The target is the DUF1934 domain-containing protein from Listeriaceae, and the binder is a 69-residue minibinder.

Target sequence: MSNKEKTPVQLRLRTISKQEMEEECTEMAASGVFYLDHTTGSRYLHYEEEQEAGVIRTVLKITDQEVLLMRSGAVNMRMHFFRERKRSTISVDYGAGKLMMESELLNIEEAYVQDEVFSGKIEFQYELLDRGVNIGLFDVSMILEEDKE

Starting binder sequence: MKKIKPYNDDTFYIEILAVYIFYARKYKKNPNDKKTKEIVEELEEALKEFKKGSKKAQELFYKVIKKLK

Co-folded model of the target and the binder:
Amino acid sequence: MSNKEKTPVQLRLRTISKQEMEEECTEMAASGVFYLDHTTGSRYLHYEEEQEAGVIRTVLKITDQEVLLMRSGAVNMRMHFFRERKRSTISVDYGAGKLMMESELLNIEEAYVQDEVFSGKIEFQYELLDRGVNIGLFDVSMILEEDKE
Amino acid sequence: MKKIKPYNDDTFYIEILAVYIFYARKYKKNPNDKKTKEIVEELEEALKEFKKGSKKAQELFYKVIKKLK
Repeated sequence: MSNKEKTPVQLRLRTISKQEMEEECTEMAASGVFYLDHTTGSRYLHYEEEQEAGVIRTVLKITDQEVLLMRSGAVNMRMHFFRERKRSTISVDYGAGKLMMESELLNIEEAYVQDEVFSGKIEFQYELLDRGVNIGLFDVSMILEEDKE
Repeated sequence: MKKIKPYNDDTFYIEILAVYIFYARKYKKNPNDKKTKEIVEELEEALKEFKKGSKKAQELFYKVIKKLK
């Protein structure tokens, strides 16, 4: 009945953020699902986090033209990057308002291996801007390993 | 191993930062607004806790978000 083309994965996410001469490195792990839409070639990663306000759900969509991240929970966020070097937007809807920031994707690399088990790596860098001023540089590394259970 | 956080990523940080920047700007335009001042101070504490890797950052941030409604 259900036709599944999705792969359960364990995600390890590492972020390096650089702001005003300071560098922070964070890591987290989550369970998720990786999916390739054969019709469009779009790559999807879905994962969830337990946080104070409940479950936070994230969807990452990657195409040859764009990278879209949608985070939903007590606050909803949308990051829409373009592979071409151009300014893009981040929206943050916190219930009492919707805020906009600017960003620019600097680089994205993907590598996927499908032998007997699936593994993948997604790495990207972006700048965060407020009113044209760079306020942060972010390196994100996602390592995906097929979840056998 | 100060950097391993069960909830830490860039997207949560950007949520805090976006709300903080908006209210900090609002406070600058009207420094007599005690409610906005309180919000800014609470968001600054949430950012401080985030940089420590403290789970209290989530508690502080979502408390502010709930209050704003």

Every structure and every outcome below is computed by a model; nothing has been measured in a laboratory.

The starting design is the first incumbent, and the opening round makes one replacement in it, Lys5Met, in the binder's N-terminal loop. The change is predicted to be neutral, and the incumbent stays. Lys5 lies against the target's Thr26 and shares backbone hydrogen bonds with the target's Glu27. Met5 does both as well. The position probably relies on its backbone and on the greasy length of its side chain more than on its charge.

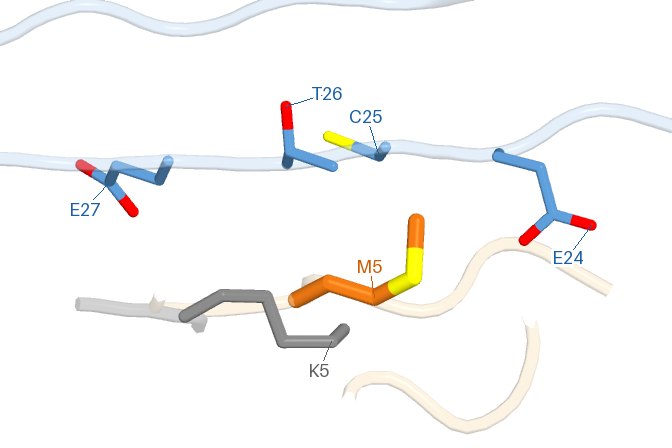
Lys5Met beside the target's Glu24, Cys25, Thr26 and Glu27, with the old side chain in gray, the new one in orange and the target's residues in blue. In every panel, a dashed line is a polar contact in that particular model; the description keeps to bonds found in a majority of the models.

The next round combines Tyr13His/Gln58Asn/Ile65Val, the first on helix 1 and the other two on helix 3. The trio comes out behind in the prediction, and the incumbent is kept. Tyr13 hydrogen-bonds to the target's Gln19 and packs against Gln19 and Phe138; His13 keeps the hydrogen bond but loses the packing. Asn58 still touches the target's Gln51 and adds a hydrogen bond to it, while Val65 still rests on Val75 and Tyr94. The smaller ring at 13 may cost contact with Phe138, but the three changes are not separated here.

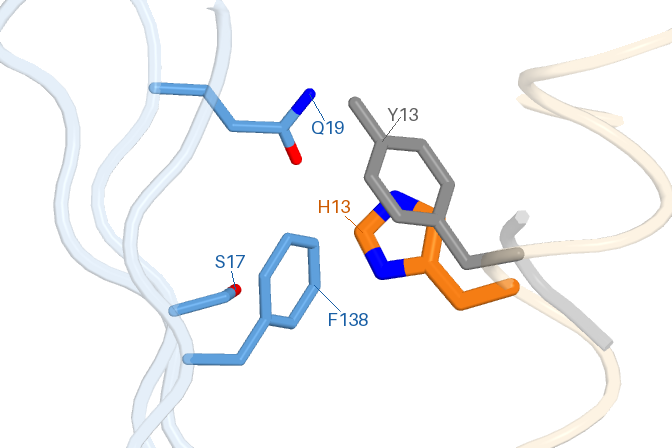
Tyr13His, with the target's Ser17, Gln19 and Phe138.

Glu15Ile, on helix 1, is tried alone. It is computed to be strongly unfavorable, so Glu15 remains. Glu15 forms a salt bridge with the target's Arg71 and packs on Val75 and Met77. Ile15 keeps the two packing contacts and adds Val92, but has nothing polar to offer Arg71. Some contacts made by the binder's Lys5, Thr11 and Ala18 also disappear. A likely reason is that a purely greasy side chain leaves the arginine without a polar partner.

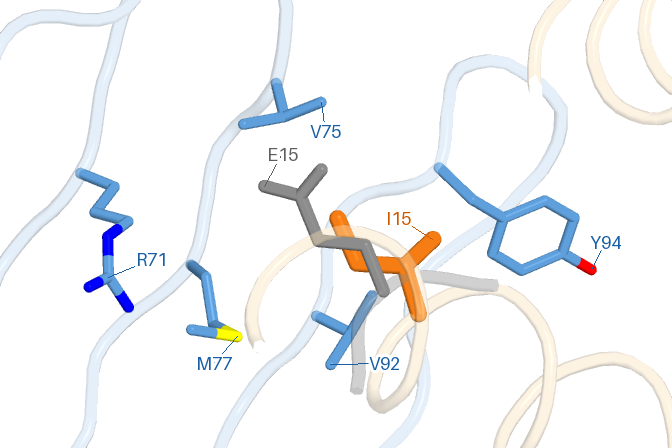
Glu15Ile among the target's Arg71, Val75, Met77, Val92 and Tyr94.

Lys3Phe/Asp9Tyr/Phe22Gly changes two loop positions and one on helix 1. The combination underperforms in silico by a wide margin and is dropped. Phe3 makes only slight contact with the target, much as Lys3 does. Asp9 sits near the target's Glu49, a like charge, and Tyr9 instead packs on Ser17, Glu24 and Thr26. Phe22 packs on the target's Leu99, a contact Gly22 all but gives up. Losing that aromatic ring is a plausible cost, though the round cannot assign the blame.

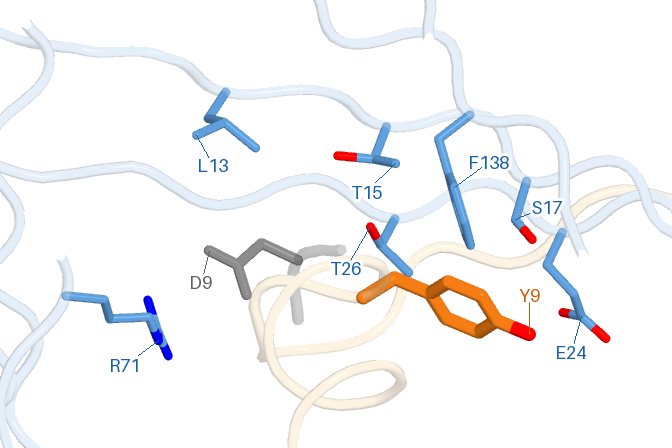
Asp9Tyr, with the target's Leu13, Thr15, Ser17, Glu24, Thr26, Arg71 and Phe138.

Three neighbors on helix 1 change together in Tyr13Asn/Ile14Lys/Glu15Trp. The set is predicted to be highly deleterious, and the incumbent stands. In the incumbent, Tyr13 meets the target's Gln19 and Phe138, Ile14 packs on Met77, Ile90 and Tyr126, and Glu15 pairs with Arg71. The variant's placement is too uncertain for its new contacts to be read. One plausible problem is Lys14, which would bring a charge to a greasy patch of the target.

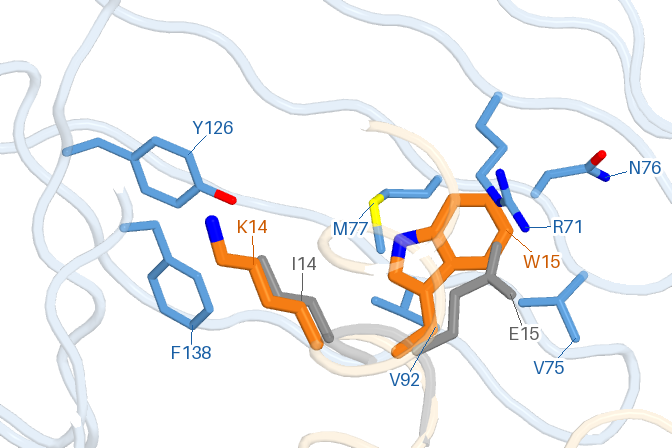
Glu15Trp and Ile14Lys, the variant laid onto the earlier design's pose, near the target's Arg71, Val75, Asn76, Met77, Val92, Tyr126 and Phe138.

Phe12Thr/Tyr23Phe/Glu59Lys touches helix 1 twice and helix 3 once. It falls far behind in the prediction, and none of it is carried forward. On paper there are gains: Thr12 hydrogen-bonds to the target's Arg71, which Phe12 only grazes, and Lys59 forms a salt bridge with the target's Glu52. Phe23 still packs on the target's Tyr94 but, lacking a hydroxyl, loses the hydrogen bond to it. Contacts from the binder's Asp10, Ile14 and Tyr62 also go. The new polar contacts do not explain the result, and no single replacement can be blamed.

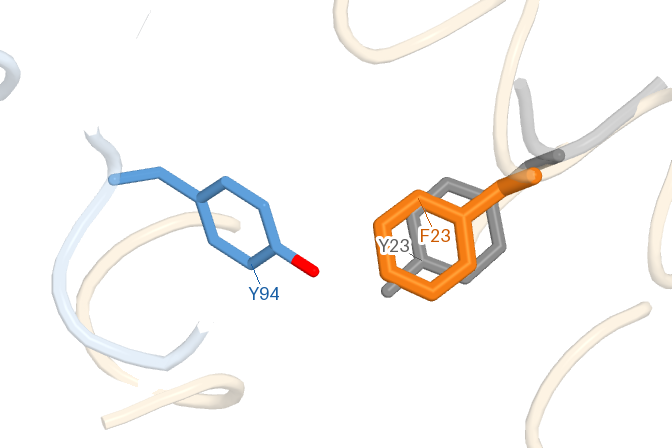
Tyr23Phe facing the target's Tyr94.

Position 15 returns with Glu15Gln as the only change. It is predicted to be neutral, so the incumbent keeps its glutamate. Gln15 loses the salt bridge with the target's Arg71 yet still packs on Val75 and Met77. Compared with Ile15, which makes the same packing contacts and fares much worse, this suggests that a polar side chain matters here more than a full negative charge.

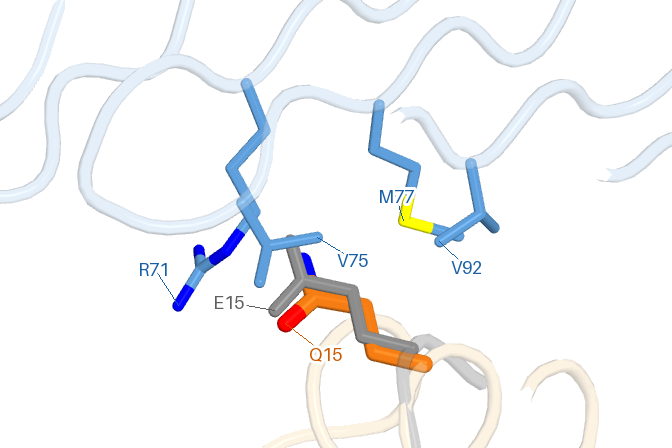
Glu15Gln, with the target's Arg71, Val75, Met77 and Val92.

Thr11Ser/Phe12Leu/Glu15Lys again alters helix 1 at three places. The result is computed to be very unfavorable, and the incumbent is unchanged. Thr11 packs on the target's Leu69, Arg71 and Met77 and hydrogen-bonds to Arg71, which Glu15 also holds by a salt bridge. The variant has no reliable modelled position, so its contacts cannot be compared. Lys15 would set a positive charge near Arg71, a probable source of repulsion, but the effects of Ser11 and Leu12 remain unknown.

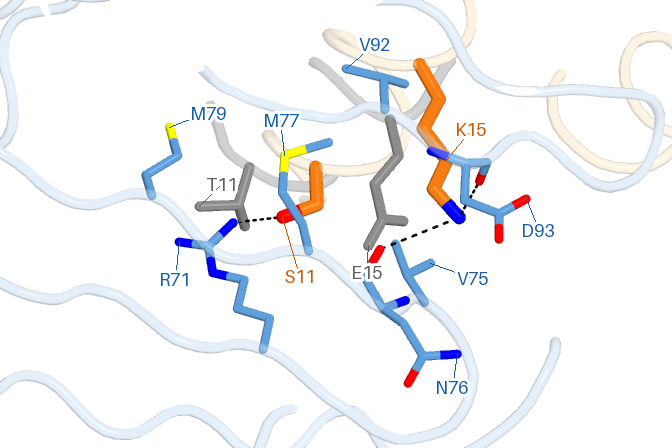
Glu15Lys and Thr11Ser near the target's Arg71, Val75, Asn76, Met77, Met79, Val92 and Asp93.

Asn8Phe is a single replacement in the N-terminal loop. It comes out ahead in the prediction, and Phe8 is carried forward in a new incumbent. Asn8 only brushes the target's Thr26, Glu27 and Met28. Phe8 packs on Thr26, while its backbone hydrogen-bonds to Thr26 and pairs with that of Glu27. The larger, greasier side chain probably helps the loop settle along this strand. Losses elsewhere, including Ile14's packing on the target's Ile90, evidently do not outweigh the change.

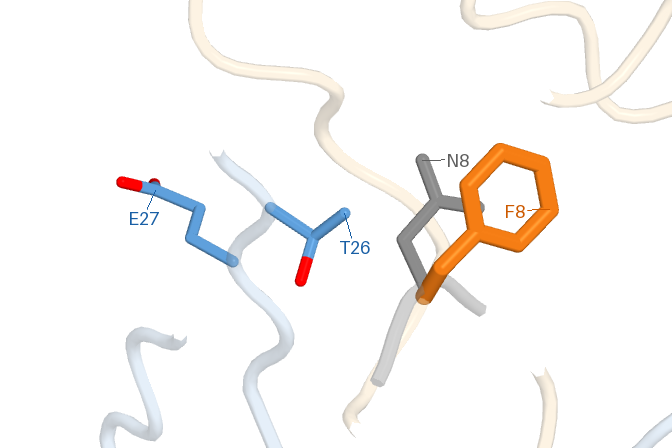
Asn8Phe beside the target's Thr26 and Glu27.

Built on that design, Lys5Ile/Pro6Lys/Phe8Leu rewrites much of the same loop. It is predicted to be far worse than the incumbent, which stays. Ile5 gives up the salt bridge that Lys5 now makes with the target's Glu24, but keeps its packing and its backbone bonds to Cys25 and Glu27. Lys6, like Pro6, makes only slight contact. Leu8 loses both the packing on Thr26 and the backbone bonds of Phe8. Leucine's smaller bulk may be part of the trouble, though the three changes come as one.

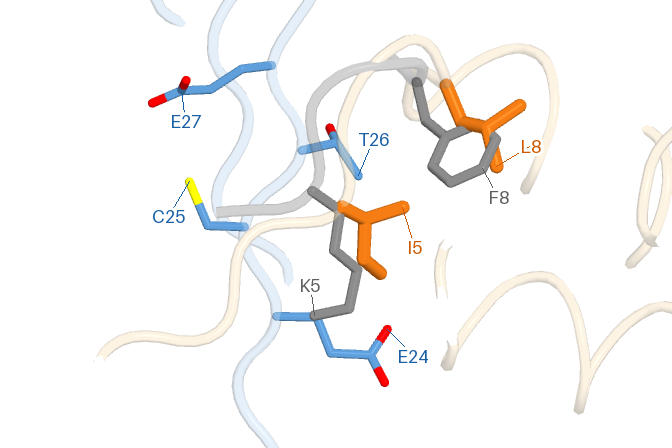
Lys5Ile and Phe8Leu, with the target's Glu24, Cys25, Thr26 and Glu27.

Ala18Gly removes one methyl group from the middle of helix 1. This small edit underperforms heavily in silico, and Ala18 is retained. Ala18 packs on the target's Val92; Gly18 has no side chain to do so and only skims Leu99. Contacts by the binder's Ile14, Gln58 and Tyr62 fall away too. Glycine also tends to loosen helices, which may be why so small a cut costs so much.

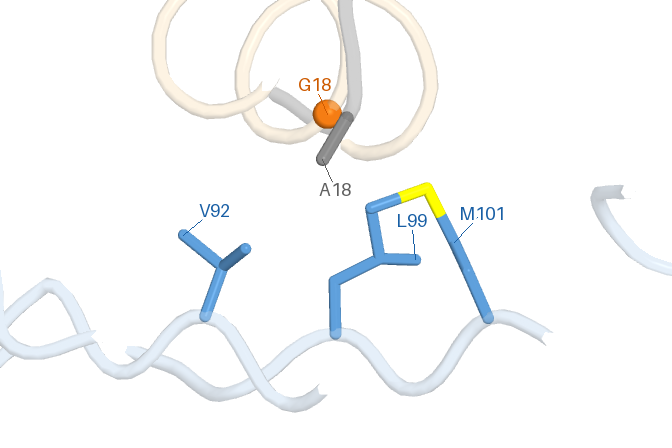
Ala18Gly, with the target's Val92, Leu99 and Met101.

Lys2Leu/Phe12Ser/Lys69Arg spans both ends of the binder and helix 1. The trio is predicted to be strongly deleterious and is set aside. Each new side chain nevertheless finds something: Leu2 keeps its packing on the target's Glu23 and adds Cys25, Ser12 hydrogen-bonds to Arg71, and Arg69 hydrogen-bonds to the backbone of Ala74. Meanwhile the loop loses Ile4's packing on Thr26 and Phe8's backbone bond to the same residue. The local gains do not account for the drop, and its source stays open.

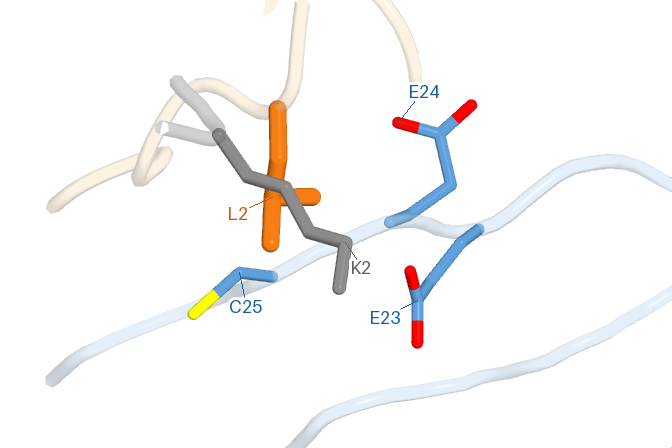
Lys2Leu near the target's Glu23, Glu24 and Cys25.

Glu15Met/Phe61Val/Tyr62Phe changes helix 1 and two adjacent residues of helix 3. It comes out far behind in the prediction, leaving the incumbent in place. Met15 packs on the target's Val75 and Val92 but loses Arg71. Val61 no longer holds Phe61's contact with Val75. Phe62 keeps Ala53 but loses the hydrogen bond to Arg71 and the packing on Ile56, Ala74 and Val75. The whole binder shifts in the model, so the losses cannot be divided among the edits. Two of them do remove polar partners from Arg71.

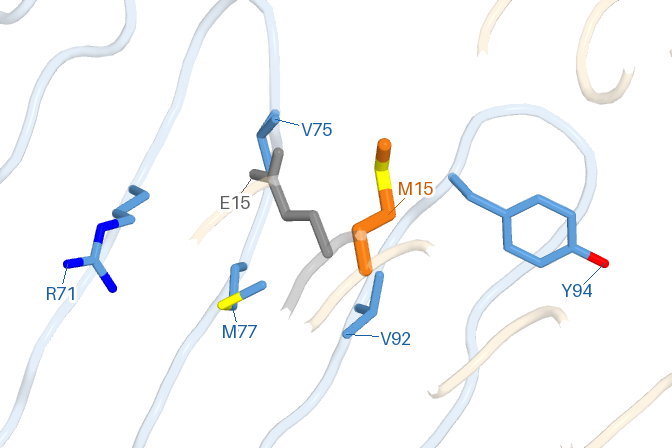
Glu15Met among the target's Arg71, Val75, Met77, Val92 and Tyr94.

Phe12Thr is now tested by itself on helix 1. It is computed to be unfavorable, and Phe12 stays. Thr12 gains a hydrogen bond to the target's Arg71, where Phe12 has only a glancing touch. Since Phe12 does so little at the interface, its value probably lies in greasy bulk that supports the binder's own fold, which one hydrogen bond does not replace.

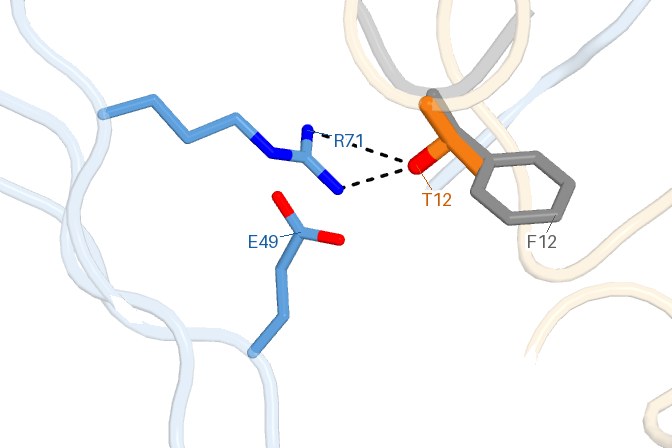
Phe12Thr, with the target's Glu49 and Arg71.

Lys2Met/Lys5Ile/Gln58Met puts three greasy side chains at the rim, two in the N-terminal loop and one on helix 3. The set outperforms the incumbent in silico, and all three join Phe8 in the new one. Met2 still packs on the target's Glu23 and adds Cys25. Ile5 loses the salt bridge with Glu24 but keeps its packing and backbone bonds, while the binder's Lys51, on helix 2, now forms a salt bridge with Glu24. Met58 holds Gln51 and reaches Ile56. Added greasy contact is a plausible reason, but credit belongs to the set. Phe8, notably, loses its packing on Thr26.

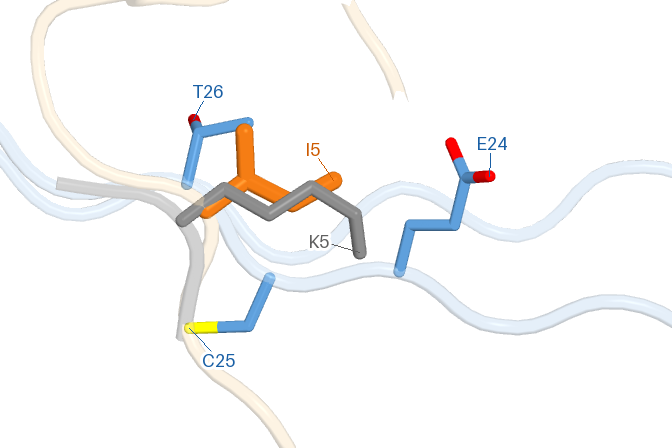
Lys5Ile beside the target's Glu24, Cys25 and Thr26.

Ile21Leu is a near-even swap on helix 1. It is predicted to be neutral, so Ile21 remains. Ile21 lightly touches the target's Met101, Asp130 and Ile135, whereas Leu21 packs more firmly on Asp130. The two side chains match in size and greasiness, which fits the lack of any clear effect.

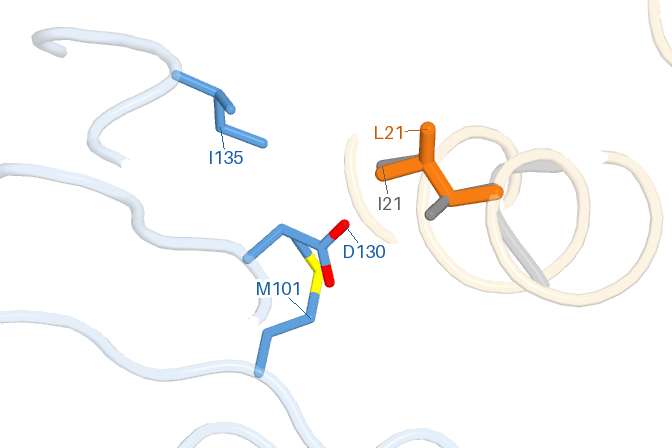
Ile21Leu, with the target's Met101, Asp130 and Ile135.

Phe22His revisits the far part of helix 1. The prediction puts it level with the incumbent, which is kept. His22 still packs on the target's Leu99, as Phe22 does. A flat ring of either kind seems able to cover that leucine.

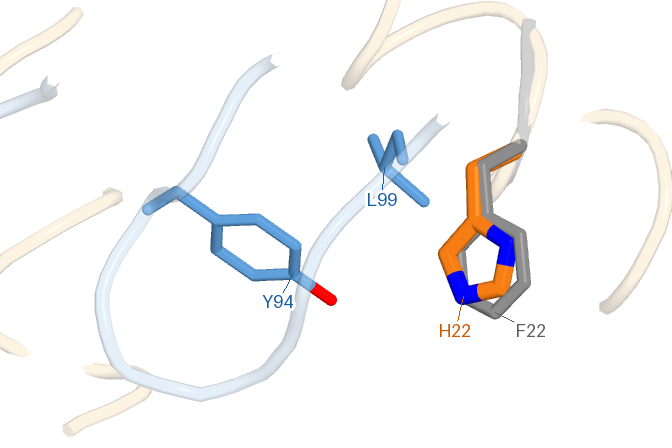
Phe22His beside the target's Tyr94 and Leu99.

The best design overall is therefore the start plus Asn8Phe and Lys2Met/Lys5Ile/Gln58Met, and it is predicted to be better than the start.

Final binder sequence: MMKIIPYFDDTFYIEILAVYIFYARKYKKNPNDKKTKEIVEELEEALKEFKKGSKKAMELFYKVIKKLK

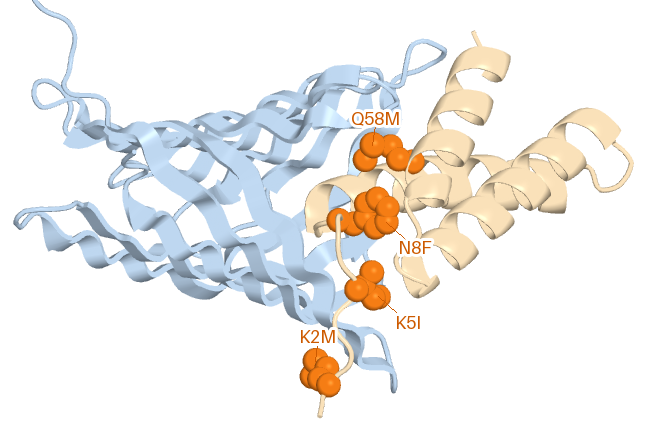
The whole final complex, with the target in pale blue, the binder in pale orange and the side chains that differ from the start as orange spheres.

The predictions favor a binder that lays helix 1 across the target's greasy strands and runs its N-terminal loop along Cys25 to Glu27. On the helix, position 15 wants a polar side chain that can also pack: Glu and Gln rank alike beside Arg71, Ile does much worse, and the sets carrying Met, Trp or Lys there also fail. Position 18 wants at least alanine's methyl group, and glycine is best avoided. Position 12 favors greasy bulk, even though it hardly meets the target; threonine is worse there despite a new hydrogen bond. Position 22 accepts Phe or His over Leu99, and position 21 accepts Ile or Leu. Tyr13, Ile14 and Tyr23 make fitting contacts with the target, but they were changed only in groups, so their separate worth is unproven.

In the loop, Phe is favored over Asn at position 8, and position 5 tolerates a greasy residue in place of Lys as long as the backbone bonds remain. Met at 2 and 58 is supported only as part of a successful set. The broader caution is that a new hydrogen bond or salt bridge at the rim does not, in these predictions, make up for lost packing or a disturbed helix.